# Mutating a minibinder against a blue light sensor protein

The target is a blue light sensor protein from Sphingomonadales.

Target sequence: MFISLIYVSHSLIAREAQEAEIDSIVTGSVERNARLGVRGALLFTEQHFAQLLEGPETAVEEVMERIIEDPRHDQITIIERKPIDGYRFPDWSIVYWGNASYMDRKIATVLHKQDALNQAGQTAQLYELIQRMAQGSHDRDAPIGRPSTK

Starting binder: MSEREKLIDRLEMLIAVLANPIGKIRKAIRKVEERGEITEKTIKFLIGSLEYSAELYREIKEIIKKLQ

Co-folded model of the target and the binder:
Amino acid sequence: MFISLIYVSHSLIAREAQEAEIDSIVTGSVERNARLGVRGALLFTEQHFAQLLEGPETAVEEVMERIIEDPRHDQITIIERKPIDGYRFPDWSIVYWGNASYMDRKIATVLHKQDALNQAGQTAQLYELIQRMAQGSHDRDAPIGRPSTK
Amino acid sequence: MSEREKLIDRLEMLIAVLANPIGKIRKAIRKVEERGEITEKTIKFLIGSLEYSAELYREIKEIIKKLQ
């Protein structure tokens, strides 16, 4: 069974270490996720992470276990986990690394459940944002760290 | 949320998304400068990024018209 999983979290990476630590995360994730058949997108806003993972259920759960144990973030909150018919993303990549206030605000709103009556709407808006950022990346040649076929 | 507030929120989202392709284009151009040549793969990436940016620009323009 294929699943799609979205989580958000609070980054514990110091600003001066971000370039090195994010590069390490991306480098490790590209190879591992490709080998396990896990696809998706990572967003980093300097204060928060948001990530979509998709693939075989056991593979996504294996990746998620590593993510939960990673000390570079906390307050890890799974906001969506659902069955899907197949892949929606062409690979796994980082699709946003920046500090735009809109990006950070959208993740923070979901993470802290600041609109409990509209949680489904906030999740849907975050999914659209992730999807649109991934469209701008175009087929694994994005210049973020790994310009290969991913 | 009012209709205007919904339109402004969507405009902010599209502007945030639009900034992402521009940064990627800049990084790709830097790699071309370092190599001294451009690959067909890089050309396809640049064209695709521009095409997506143009789609986003058109969406932004239509939202701005609705705010009138």

All structures and binding changes here are computational predictions, not laboratory measurements.

## P21E and K31R

In the binder's first helix, P21 grazes target G136, and K31 has no lasting contact. What happens with glutamate at 21 and arginine at 31?

Predicted affinity rises sharply, and both mutations are kept. The binder shifts: R31 forms a salt bridge with target D139 and lies against A142 and P143, while binder K24 and K27 gain hydrogen bonds to the target backbone. E21 makes little contact, so R31 probably matters more, though neither is tested alone.

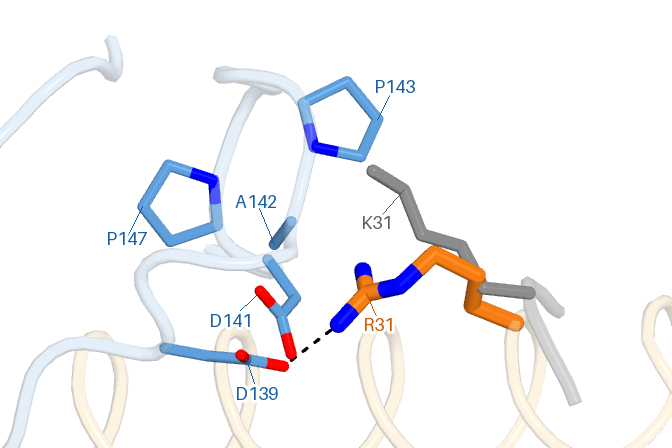
K31R near target D139, A142 and P143, with the old side chain gray, the new one orange and target residues blue. Dashes in these pictures mark polar contacts in a single prediction; the text follows the consensus of the predictions, so the two can differ.

## E59R

E59, in the binder's second helix, forms a salt bridge with target R132. What does reversing its charge do?

The mutation is predicted to destabilize the complex greatly and is dropped. R59 sits close to target R132, so repulsion likely replaces attraction.

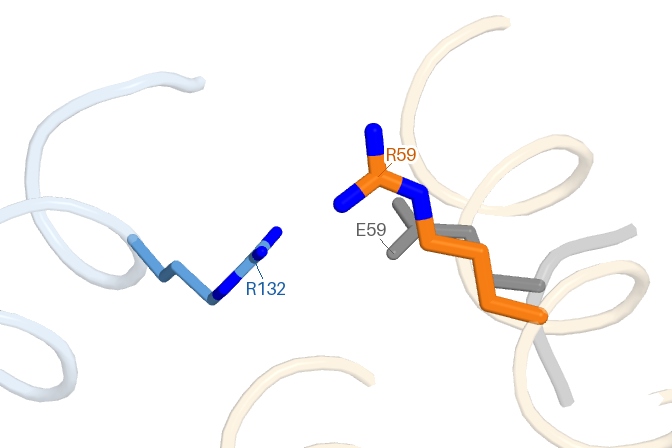
E59R beside target R132.

## E55I

One turn away, binder E55 only brushes target R132. Does isoleucine make a difference?

Predicted binding is about the same, so E55 stays. I55 makes no consistent target contact, suggesting that this position contributes little.

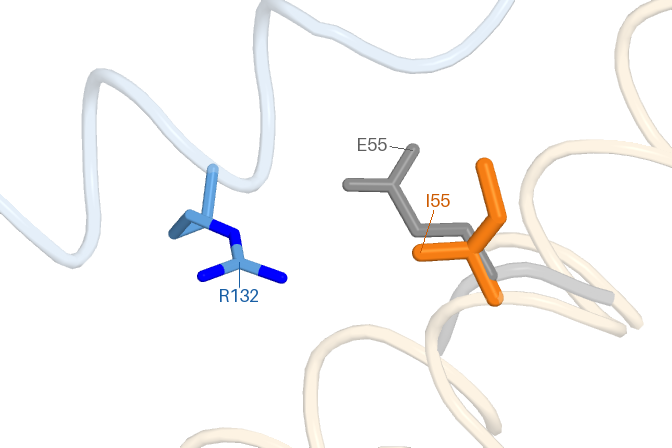
E55I near target R132.

## E12D and Y52H

Binder E12 rests on target Y102 and pairs with R105. Binder Y52 hydrogen-bonds to target R132 and lies against Q135 and G136. How do smaller side chains fare?

This mutant is a far poorer predicted binder. Both keep their packing, but D12 loses the salt bridge and H52 the hydrogen bonds. Shorter reach could explain either loss.

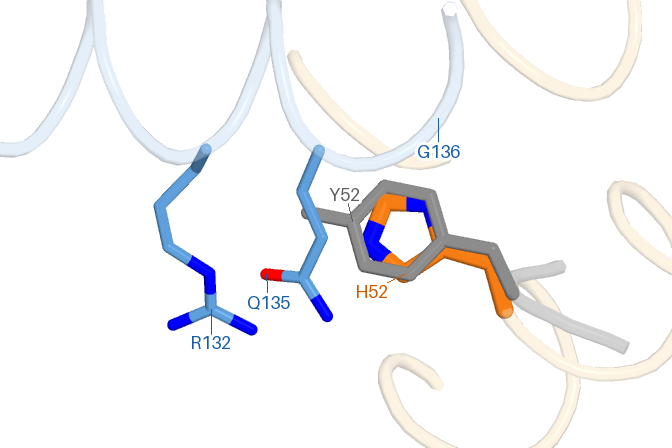
Y52H with target R132, Q135 and G136.

## K41N

Early in the second helix, binder K41 makes glancing contact with target D141. What follows from substituting neutral asparagine?

The mutation is predicted to improve binding and joins the best design so far. N41 settles against target D141, perhaps because a short amide fits there more readily than a long, flexible lysine.

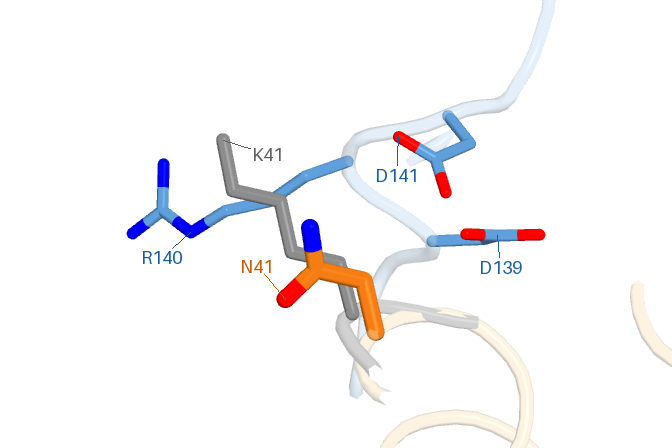
K41N beside target D139, R140 and D141.

## K24N and N41K

Binder K24 hydrogen-bonds to the backbone of target S137, and binder N41 rests on target D141. What if they trade side chains?

Predicted affinity falls. N24 loses the backbone bond, and although K41 forms a salt bridge with target D141, binder T39 and T42 lose their hydrogen bonds to that acidic loop. Both mutations may contribute.

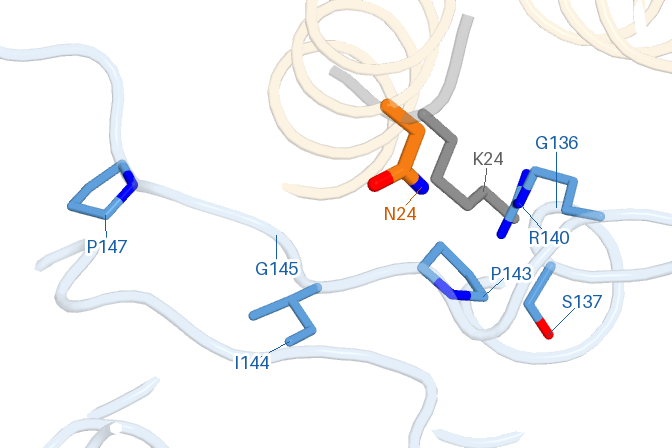
K24N near target S137, P143 and P147.

## D9Y and Y52D

Binder D9 pairs with target K106, while binder Y52 engages target R132, Q135 and G136. What does swapping aspartate and tyrosine do?

The swap is predicted to impair binding severely. The binder cannot be placed reliably, so its new contacts are unknown. Losing a salt bridge and the tyrosine's contacts together is a plausible cause.

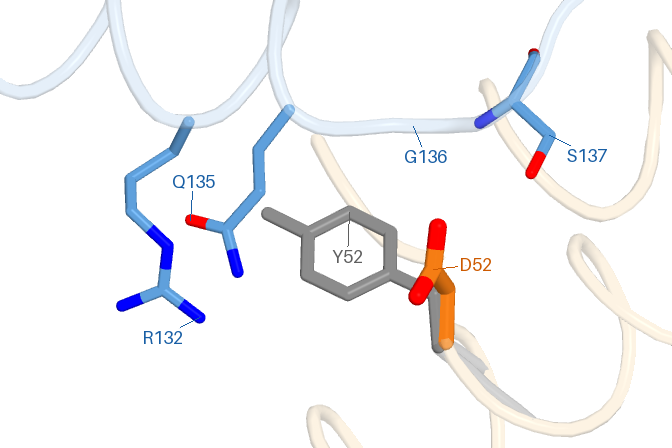
Y52D, overlaid on the earlier design's pose, near target R132, Q135 and G136.

## F45Y and L56F

In the second helix, binder F45 lies along target S137, H138 and D139, and binder L56 skims target R132. How does added bulk play out?

Predicted affinity falls steeply. Y45 keeps the same partners and F56 meets target R132, but binder K24, K27 and R31 each lose a contact. The larger groups may displace the first helix, though their own contacts do not explain the result.

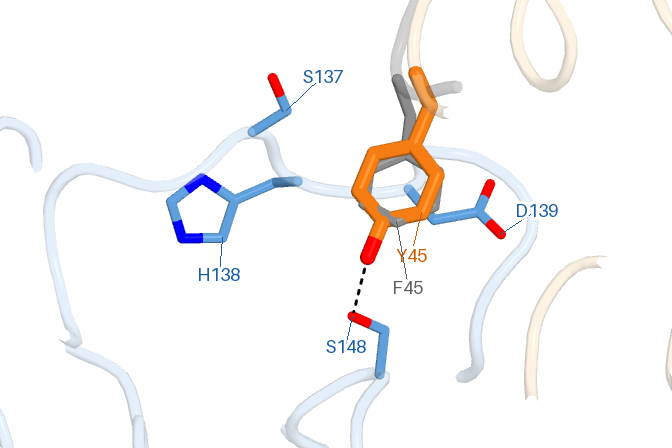
F45Y alongside target S137, H138 and D139.

## R10Q and E12R

Binder R10 pairs with target E128 but sits near the like-charged R132. Binder E12 pairs with target R105. What comes of neutralizing R10 and reversing E12?

The pair is predicted to destabilize the complex badly, and no dependable pose emerges. Presumably both salt bridges go, and R12 may repel target R105.

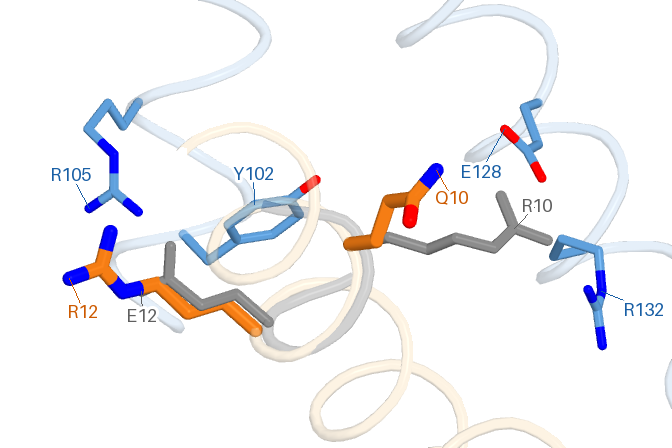
E12R and R10Q, overlaid on the earlier design's pose, with target Y102, R105, E128 and R132.

## L14E and N41Q

Binder L14 hardly reaches target R132, while binder N41 sits against target D141. What do an acid and a longer amide bring?

The result is a much poorer predicted binder. E14 gains a salt bridge to target R132, but binder Y52 loses a hydrogen bond to that arginine, and Q41 scarcely meets target D141. Lost hydrophobic packing at 14 or a looser fit at 41 may outweigh the new charge pair.

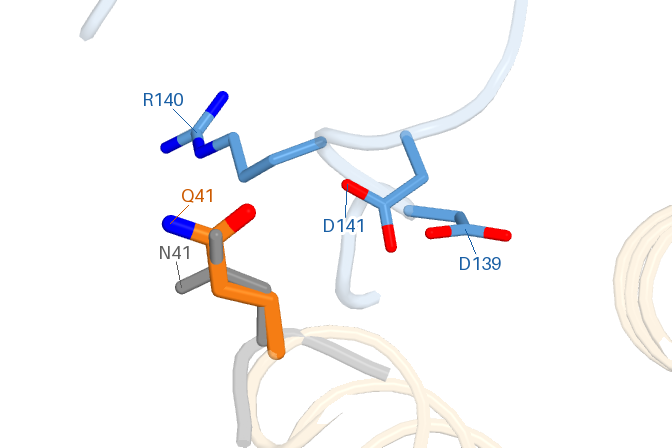
N41Q beside target D139, R140 and D141.

## E12D and K24W

Binder E12 pairs with target R105, and binder K24 bonds to the backbone of target S137. What if the acid shortens and the lysine becomes tryptophan?

Predicted affinity falls a long way. D12 again loses the salt bridge, and W24 leans on target V95 without the backbone bond. Nonpolar contact apparently cannot make up for these polar links.

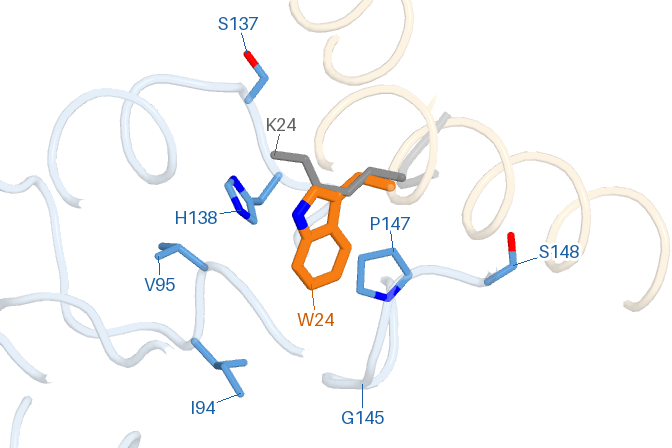
K24W near target V95, S137 and P147.

## D9N and L56A

Binder D9 forms a salt bridge with target K106, and binder L56 lightly touches target R132. What is the effect of neutralizing one and trimming the other?

The mutations are predicted to impair binding. N9 hydrogen-bonds to target K106 and meets Q125, while A56 loses touch with the target. Weaker charge attraction or poorer packing within the binder could be responsible.

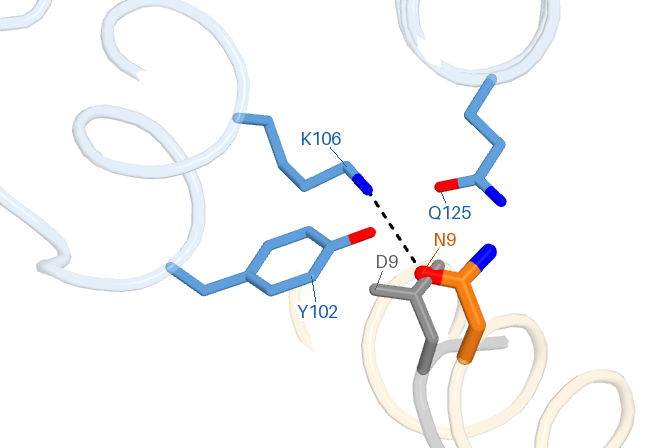
D9N with target Y102, K106 and Q125.

## K24Q

Binder K24 donates a hydrogen bond to the backbone of target S137. How does glutamine, also a donor, compare?

It makes a far poorer predicted binder. Q24 merely grazes target R146, and binder N20 loses its bond to the backbone of target V95. This lone mutation suggests that lysine's reach and charge help hold the region together.

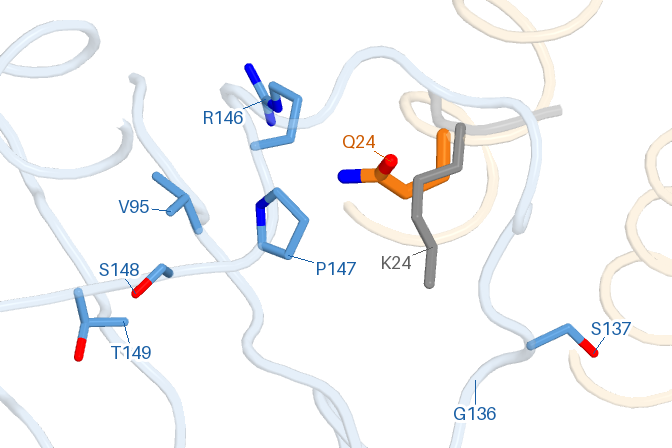
K24Q near target V95, S137 and R146.

## N41K and L56E

Binder N41 contacts target D141, and binder L56 lies at the edge of target R132. What happens when each takes the charge opposite to its partner's?

This is predicted to destabilize the complex strongly. Both salt bridges form, yet binder T39 and T42 again lose hydrogen bonds to the acidic loop. Exposed charge pairs may be worth less than the close polar fit around asparagine.

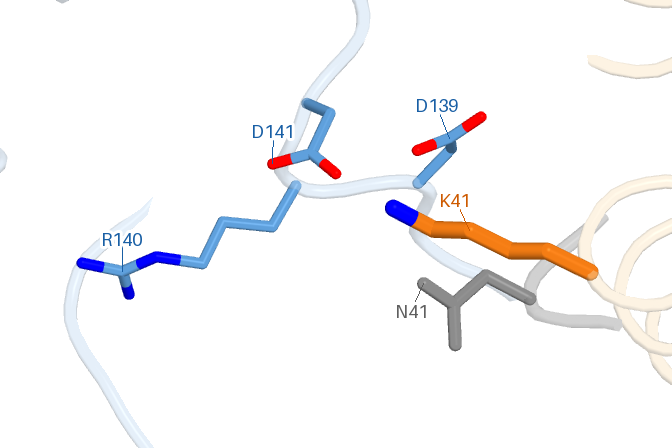
N41K beside target D139, R140 and D141.

## M13V and K24N

Binder M13 nestles among target Y102, E128 and L129, while binder K24 bonds to target S137. What does shortening both do?

Predicted affinity falls heavily. V13 trades target Y102 for Q125, N24 loses the backbone bond, and binder D9 and E12 lose their salt bridges. Given K24Q, losing the lysine might suffice, leaving valine's share uncertain.

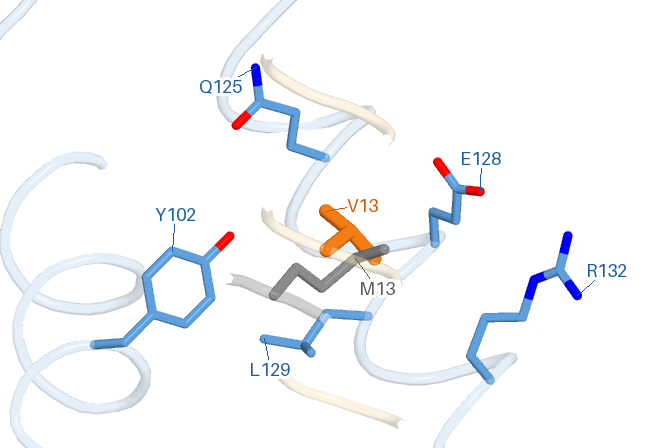
M13V among target Y102, Q125, E128 and L129.

## A16F and G48A

Binder A16 only skirts target Y102, M103 and M133, as binder G48 does target S137. What does enlarging both do?

The pair is predicted to stabilize the complex and is kept. F16 fits against target Y96, A100, Y102, M103 and M133, while A48 remains marginal. Filling this hydrophobic patch probably outweighs losses that include binder D9's salt bridge, although alanine may also steady the second helix.

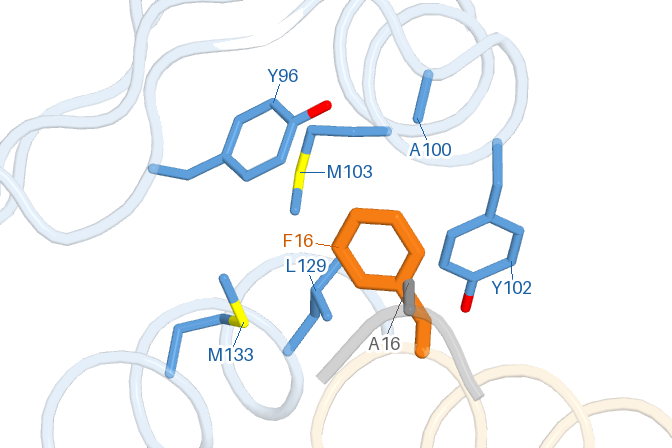
A16F among target Y96, A100, Y102, M103 and M133.

## The design with A16F, P21E, K31R, K41N and G48A

The best design overall is a far better predicted binder than the starting one, with a confidently modelled interface.

Final binder: MSEREKLIDRLEMLIFVLANEIGKIRKAIRRVEERGEITENTIKFLIASLEYSAELYREIKEIIKKLQ

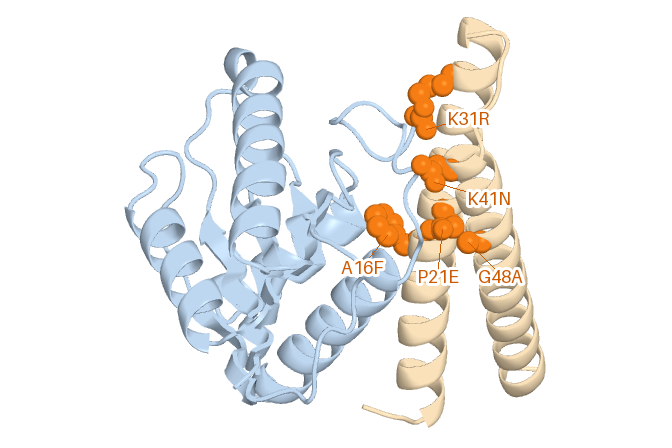
The final complex, with the target pale blue, the binder pale orange and mutated side chains as orange spheres.

## What this target wants from a binder

Against the target's helices, the predictions favor hydrophobic binder residues M13, F16 and V17, flanked by complementary charges: R10 for target E128, E12 for target R105 and E59 for target R132. Binder Y52 adds ring packing and a hydrogen bond to the target backbone.

Along the target's loops, they favor binder N20, K24 and K27 for bonds to the backbone, R31 opposite target D139, and F45 for packing. Small polar side chains at binder positions 39, 41 and 42 suit the acidic loop.

They argue against a positive charge at binder position 59 and against replacing K24. Combined mutants also caution against shortening E12, replacing Y52 or lengthening N41, and against adding salt bridges at the expense of existing hydrogen bonds.